Biochemist: The target is a DUF3912 family protein from Bacillaceae: MEFDIVGKKAYLKYGPHSYQLGIIGRNKQGNSTEYSLTIDDVIHIEVELKELVLVDVSFKDFHDWCEKNGYMRY

The starting antibody Fv is: VH: EVQLLESGGGLVQPGGSLRLSCAASGFTVSSNDMSWVRQAPGKGLEWVSAIIRRDGSTYYADSVKGRFTISRDNSKNTLYLQMNSLRAEDTAVYYCAKEGKIDIGFPFWGQGTLVTVSS VL: DIVMTQSPDSLAVSLGERATINCKSSQSLLDEDDGGNYLAWYQQKPGQPPKLLIYWAIYRLSGVPDRFSGSGSGTDFTLTISSLQAEDVAVYYCQQDFRYPKTFGQGTKVEIK

Predicted starting complex, target first:
């Protein structure tokens, strides 16, 4: 089964919503960031990949996903 | 292909000013965290300054704070380092460096431009 | 500021032998939220910019030969070249990527004995 971060639980370390658990979504083309975090189904935050801390995803699995998706080259 | 090309180095007297440029291609400067890193002749690497994509915040090493200003011009896709009140210890090769989309250090570097501060 | 200290300052190793470089940070580089160690290793040859080899302490960047490996956690890190080749003669730097200013170690010169 292919792993994707979209739909995974995550939180932010910083900002007004820090440490609040949300679900990762992918923004449409033209947004300022590639990803979003949705908290309680109502709070939508545009986020960059490096701002997210994934829950229940090991650092190694996150690394392997980043490498597979070419983030080390961009 | 990511490419970075520094220019603007040269010989300048102590107390003088110089502006370095880093022309970027293959990516948009304003969409990336960018840094300047310098290396005095025969010495190690010293991180100098960064400008952050998300909010334009700037950071400086204590050795240059108050004298150097990092900036960018999105229309020219160019990063700048304005260097004022130059000292002999600022003599170095200055590198422009780009971070990736994730924090892995500096995967992309220019070739450097030499600044010599001497009487 | 996080101070990065490398040892040794220089190292002479016979071709095909193991080279080991140590790096110590004045503060932990382990992010307790994500579990990553934000430590990078660079190779620099004369007249060239630095080249990133290892990121997050243990991961090799694509295209870096597998004889290069990183290890360690927290404040103590190691770069190992398992079988030194002639093209590995360079100065090696560690760098913390945990917080600004993103400081470098002083460098370790590796030479053929």
């Amino acid at each position: 089964m292919e792993f994707d971060i979209v739909g995974k639980k995550a939180y932010l370390k910083y900002g007004p919503h820090s440490y609040q658990l949300g679900i990762i979504g992918r923004n449409k083309q033209g947004n300022s960031t590639e990803y979003s975090l949705t908290i309680d189904d109502v709070i939508h935050i545009e986020v960059e990949l490096k701002e997210l801390v994934l829950v229940d995803v090991s650092f190694k699995d996150f690394h392997d996903w980043c490498e597979k998706n070419g983030y080390m080259r961009y | 292909e990511v490419q970075l090309l520094e220019s603007g180095g040269g010989l300048v007297q102590p107390g003088g000013s110089l502006r370095l440029s880093c022309a970027a291609s293959g990516f948009t400067v304003s969409s990336n965290d960018m840094s300047w890193v310098r290396q005095a002749p025969g010495k190690g690497l010293e991180w100098v300054s960064a400008i952050i994509r998300r909010d334009g915040s700037t950071y400086y090493a204590d050795s240059v704070k108050g004298r150097f200003t990092i900036s960018r011009d999105n229309s020219k896709n160019t990063l700048y380092l304005q260097m004022n009140s130059l000292r002999a210890e600022d003599t170095a090769v200055y590198y422009c460096a780009k971070e990736g989309k994730i924090d892995i250090g500096f995967p992309f570097w220019g070739q450097g431009t030499l600044v010599t501060v001497s009487s | 500021d996080i101070v990065m200290t490398q040892s040794p300052d220089s190292l002479a190793v016979s071709l095909g032998e193991r080279a080991t470089i140590n790096c110590k940070s004045s503060q932990s580089l382990l992010d307790e939220d994500d579990g990553g160690n934000y430590l990078a290793w660079y190779q620099q040859k004369p007249g060239q910019p630095p080249k990133l080899l290892i990121y997050w302490a243990i991961y090799r960047l694509s295209g870096v030969p597998d004889r290069f490996s990183g290890s360690g956690s927290g404040t103590d890190f190691t770069l190992t070249i398992s079988s030194l080749q002639a093209e590995d003669v360079a100065v090696y730097y560690c760098q913390q990527d945990f917080r600004y200013p993103k400081t470098f170690g002083q460098g370790t010169k590796v030479e053929i004995k």

Structural biologist: Every structure and outcome here is a prediction, with no measured affinity behind it.

Biochemist: The first round is H:E99T/L:D34E/L:Y59F, numbering each chain sequentially, with H: for heavy, L: for light and target residues unprefixed. H:E99 grazes K50 and Y74, L:D34 touches F59, and L:Y59 lies against F59 and H63. Should we expect improvement?

Structural biologist: No, expect a large decline. L:E34 pairs with K13 and L:F59 keeps its partners, but H:T99 makes no lasting contact. Hydrogen bonds to Y74's backbone disappear, which may contribute.

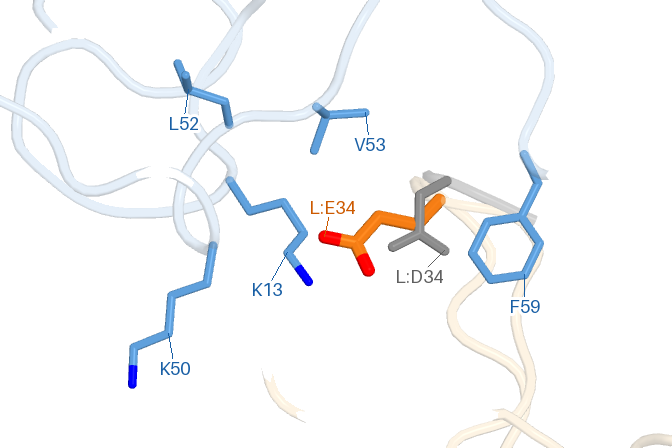
L:D34E near K13, V53 and F59, with the old side chain gray, the new orange and target residues blue. These views use one predicted model apiece and draw its polar contacts as dashes; the text counts only contacts that most of the models share.

Biochemist: Both H:D33 and H:D103 form salt bridges with K50. Weaker or stronger with H:D33F/H:D103N?

Structural biologist: Neither, by prediction. H:F33 meets Y14, K50 and E51, while H:N103 hydrogen-bonds to K50, perhaps compensating for the lost charges.

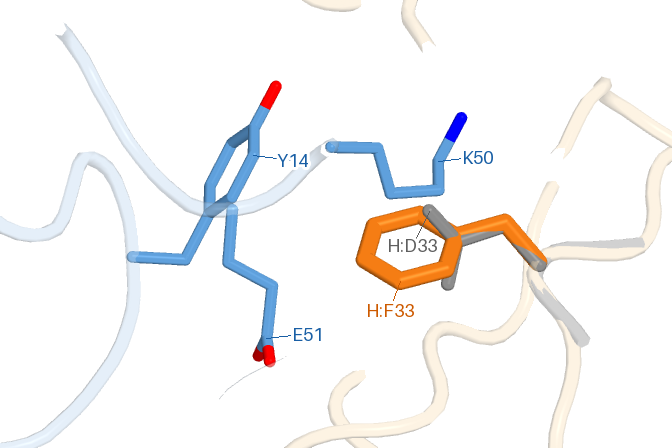
H:D33F beside Y14, K50 and E51.

Biochemist: I'm considering ordering H:D33Q/L:Y59T/L:L61W. The old residues pair with K50, rest on F59 and H63, and brush M72, respectively. Better or worse?

Structural biologist: Far worse in the prediction, with no reliable pose. Losing both a salt bridge and an aromatic contact could explain it.

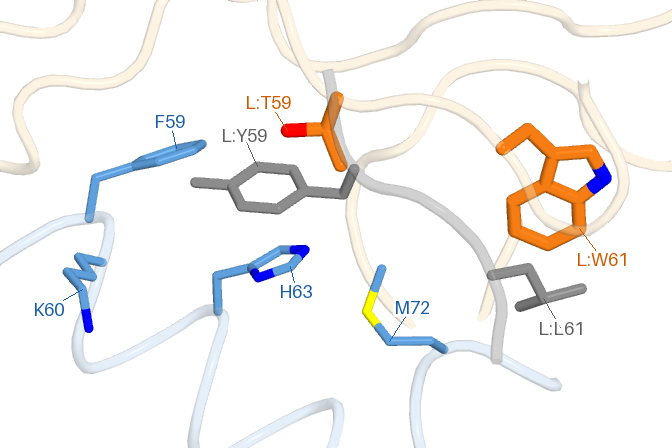
L:Y59T and L:L61W near F59, H63 and M72.

Biochemist: H:F108 touches R73; L:D33 hydrogen-bonds to Y11 and Y19 and contacts K13 and V53. My colleague thinks H:F108E/L:D33I binds more poorly. True?

Structural biologist: Yes, the prediction agrees. H:E108 finds no stable partner, and L:I33 only packs against Y11 and V53. Either loss could matter.

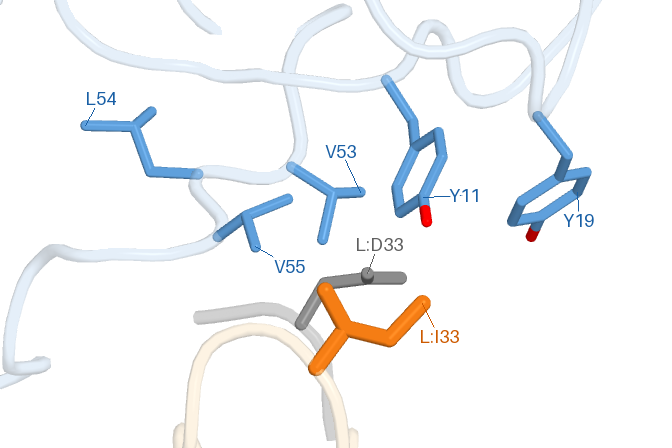
L:D33I near Y11, Y19 and V53.

Biochemist: L:D34 touches F59, and framework residue L:Y55 hydrogen-bonds to H63 while contacting M72. Which binds tighter, L:D34T/L:Y55F or the best design so far?

Structural biologist: The best design so far, computationally. The pose shifts and L:T34 gains a backbone hydrogen bond with F59, but L:F55 lacks the hydroxyl for H63, a plausible cost.

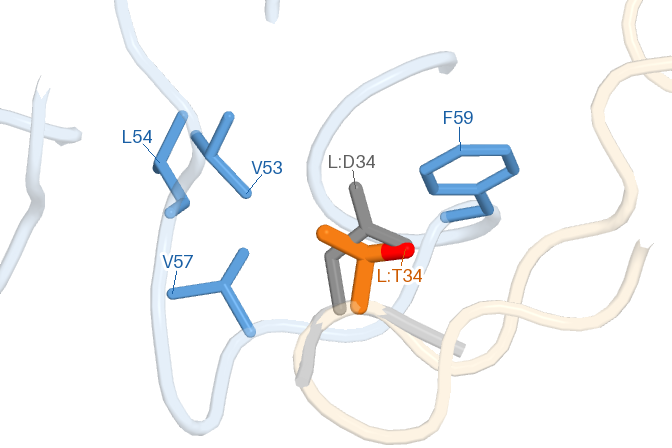
L:D34T near V53 and F59.

Biochemist: H:G100 skims Y74, H:I102 nestles against L49, C66 and M72, and L:Y55 holds H63. Would H:G100E/H:I102S/L:Y55K improve things?

Structural biologist: No, expect a steep decline, with no trustworthy pose. Serine and lysine probably suit this largely nonpolar patch poorly.

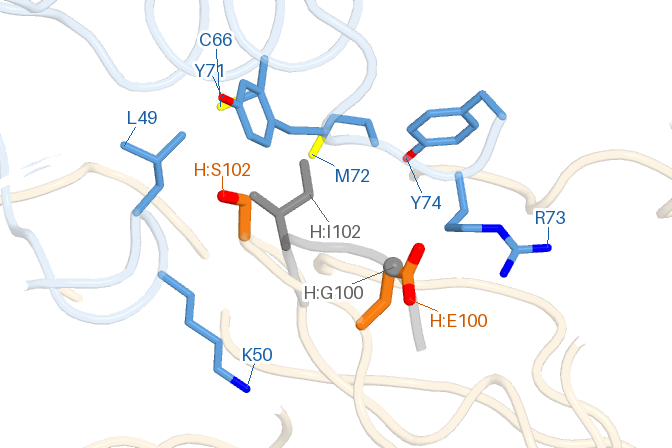
H:I102S and H:G100E near L49, C66, M72 and Y74.

Biochemist: Now H:G100F/L:D33Y/L:Y59L, changing the residues beside Y74, Y11/Y19 and F59/H63, respectively. Weaker or stronger?

Structural biologist: Much weaker, as modelled, and the binder cannot be placed confidently. Replacing glycine might strain CDR-H3, but no edit is isolated.

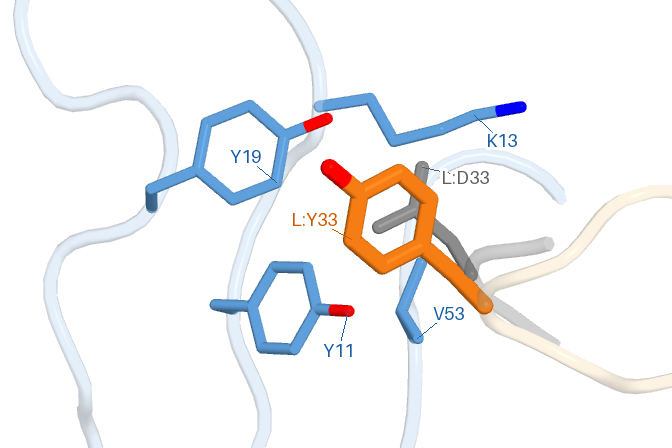
L:D33Y near Y11, K13 and Y19.

Biochemist: H:K98 hydrogen-bonds to Y74's backbone, H:D103 pairs with K50, and L:L61 grazes M72. If I order H:K98L/H:D103Y/L:L61Y, is it better or worse?

Structural biologist: About the same, by prediction. H:L98 packs against Y74, H:Y103 against K50, and L:Y61 still only brushes M72. New Y74 contacts from H:V2 and H:N32 may offset the lost polar bonds.

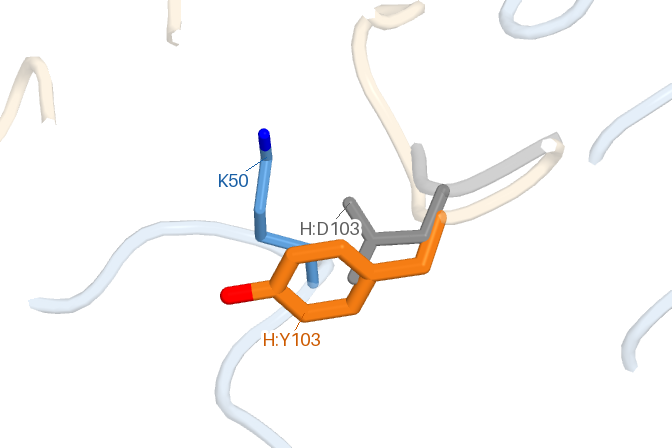
H:D103Y beside K50.

Biochemist: L:D33 bonds to Y11 and Y19, and L:G35 skims F59. Is my colleague right that L:D33P/L:G35F binds more poorly?

Structural biologist: Yes, far more poorly in the prediction, without a credible pose. Adding proline and removing glycine may distort CDR-L1.

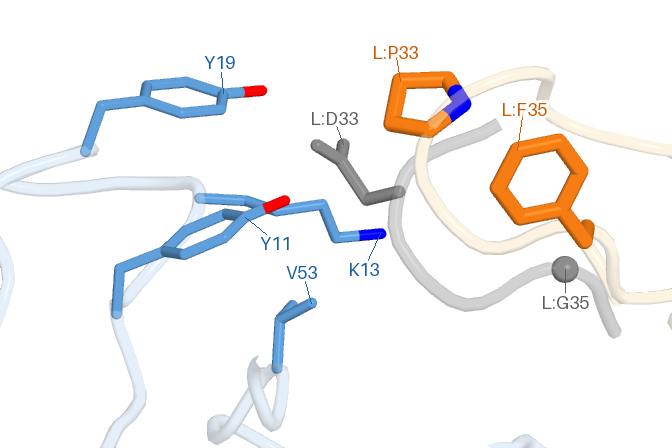
L:D33P and L:G35F with Y11, K13, Y19 and V53.

Biochemist: H:R54 pairs with E51 and contacts E46 and E48, H:I104 touches M72, and L:D33 bonds to Y11 and Y19. Which binds tighter, H:R54L/H:I104M/L:D33W or the best design so far?

Structural biologist: The variant is predicted to, so all three edits carry forward. H:L54 packs against Y14 and E51, and L:W33 covers Y11, L21 and V55, while H:M104 only grazes M72. Burying more nonpolar surface may outweigh the lost polar bonds, though no single edit can take credit.

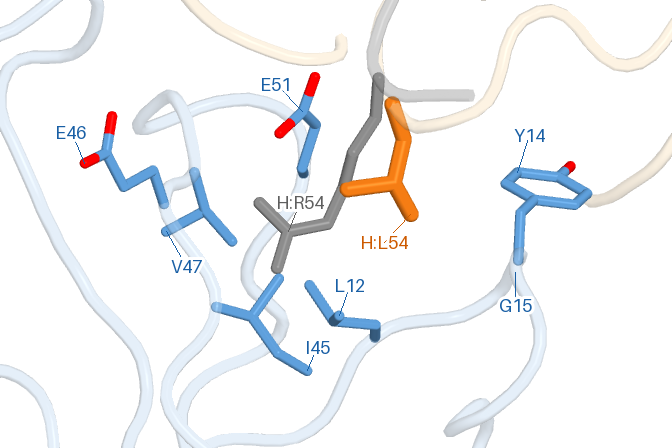
H:R54L near L12, Y14 and E51.

Biochemist: In that design, H:I102 touches C66 and M72, and L:R99 brushes Y14. Should H:I102T/L:R99I improve it?

Structural biologist: Yes, improvement is expected, making this the best design so far. H:T102 keeps both contacts, L:I99 settles against Y14, and H:M104 now packs against M72. Isoleucine plausibly suits Y14's ring, although the edits come together.

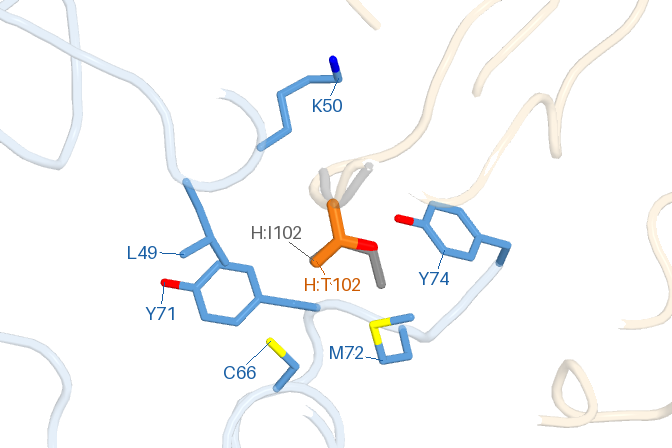
H:I102T near C66 and M72.

Biochemist: H:D103 now forms a salt bridge with K13, and L:G36 skims F59. Weaker or stronger with H:D103I/L:G36A?

Structural biologist: Much weaker, by prediction. H:I103 touches Y74, L:A36 touches F59, and H:D33 and H:E99 stop packing against K50. Losing the K13 bridge may hurt, though this aspartate seemed replaceable when it faced K50.

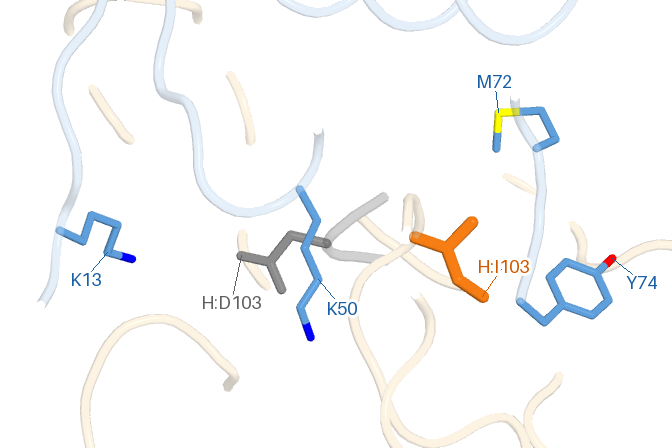
H:D103I with K13, K50 and Y74.

Biochemist: H:Y59 rests on Y14, L:Y38 grazes K13 and F59, and L:Y59 contacts F59 and H63. Would H:Y59V/L:Y38R/L:Y59W be a better or worse order?

Structural biologist: Far worse, computationally. No dependable pose emerges, so contacts cannot say which tyrosine matters.

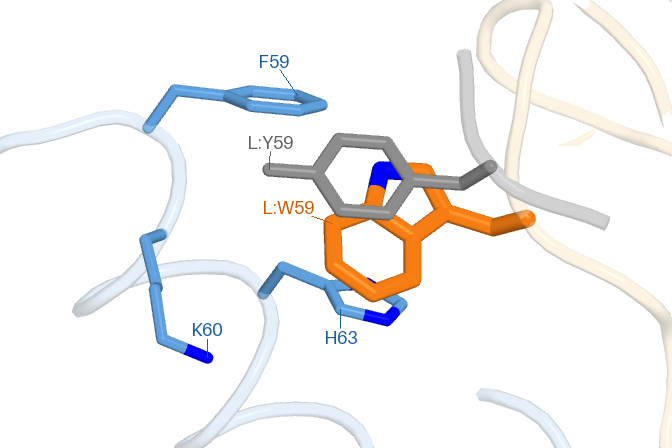
L:Y59W beside F59, K60 and H63.

Biochemist: H:K101 touches Y71 and bonds through its backbone to K50 and Y74; L:Y59 lies on F59 and H63. My colleague expects poorer binding from H:K101L/L:Y59F. Do you?

Structural biologist: Yes, the predicted drop is large, with no convincing pose. L:Y59F appears in both this decline and the first round's, so the hydroxyl may matter, but it never changes alone.

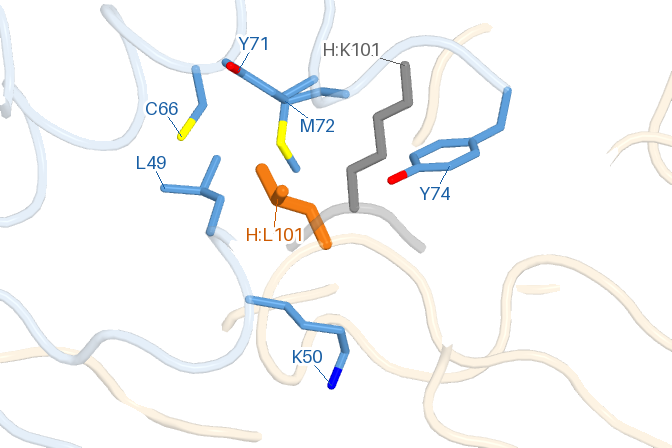
H:K101L near K50, Y71 and Y74.

Biochemist: H:K101 holds K50, Y71 and Y74, H:T102 touches C66 and M72, and L:Y100 packs against Y14 with a backbone hydrogen bond. Which binds tighter, H:K101R/H:T102M/L:Y100G or the best design so far?

Structural biologist: The best design so far, by a wide predicted margin. The pose shifts: H:M102 reaches L49, K50, F62, Y71 and M72, but H:R101 keeps only Y71, and L:G100 releases Y14. The extra packing apparently cannot repay those losses.

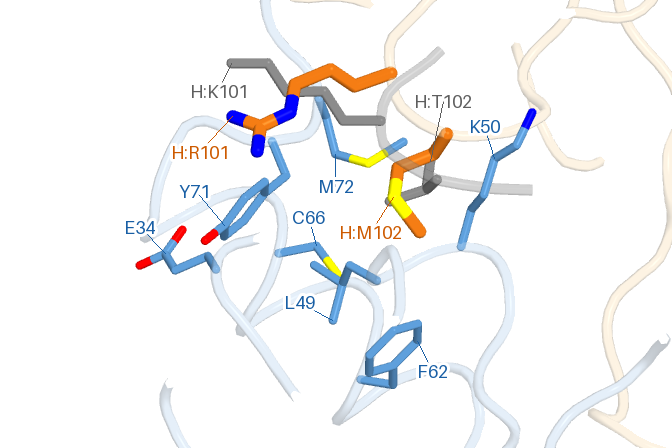
H:T102M and H:K101R near K50, F62, Y71 and M72.

Biochemist: H:Y59 leans on Y14, and L:D34 on V53 and F59. Should we expect improvement from H:Y59N/L:D34R?

Structural biologist: No, expect a decline. L:R34 gains hydrogen bonds to the L54 and F59 backbones, but H:N59 leaves Y14, and L:D31 loses its bond to Y11. Those losses may dominate.

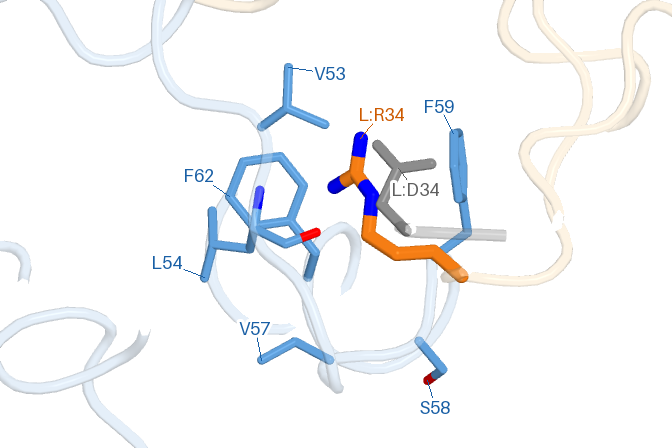
L:D34R near L54, S58 and F59.

Biochemist: Which design is best overall?

Structural biologist: The one with H:R54L/H:I102T/H:I104M/L:D33W/L:R99I, predicted to bind far better than the start, with a confident interface: VH: EVQLLESGGGLVQPGGSLRLSCAASGFTVSSNDMSWVRQAPGKGLEWVSAIIRLDGSTYYADSVKGRFTISRDNSKNTLYLQMNSLRAEDTAVYYCAKEGKTDMGFPFWGQGTLVTVSS VL: DIVMTQSPDSLAVSLGERATINCKSSQSLLDEWDGGNYLAWYQQKPGQPPKLLIYWAIYRLSGVPDRFSGSGSGTDFTLTISSLQAEDVAVYYCQQDFIYPKTFGQGTKVEIK

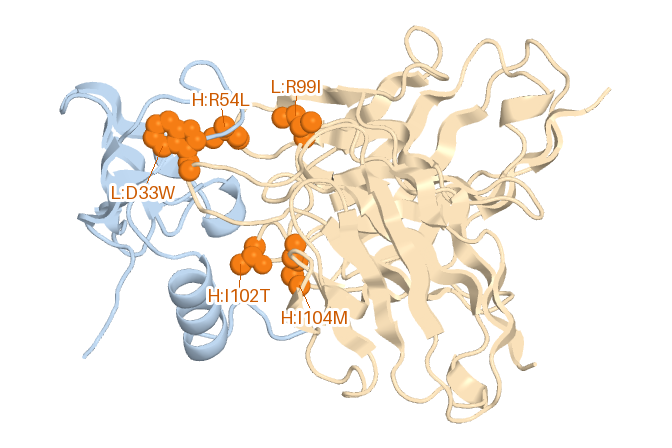
The final complex, target pale blue and binder pale orange, with changed side chains as orange spheres.

Biochemist: What does this target want from a binder?

Structural biologist: The predictions favor surrounding Y14 with nonpolar and aromatic side chains: H:I52, H:L54, H:Y59, L:I99 and L:Y100. They favor tryptophan at L:33 over Y11, L21 and V55, although variants with isoleucine, tyrosine or proline there fare worse. The F59/H63/M72 face suits the aromatics L:Y55, L:W56 and L:Y59, with L:Y55's hydroxyl bonding to H63. Acids H:D33 and H:E99 meet K50, and H:D103 meets K13. In CDR-H3, lysine at H:101 and a compact, branched side chain at H:102 are favored, with H:M104 and H:F108 against Y74.

They disfavor stripping rings from the Y14 and F59/H63 patches, replacing L:D34, or substituting the loop glycines H:G100, L:G35 and L:G36. Since every round combines edits, these preferences remain inferences.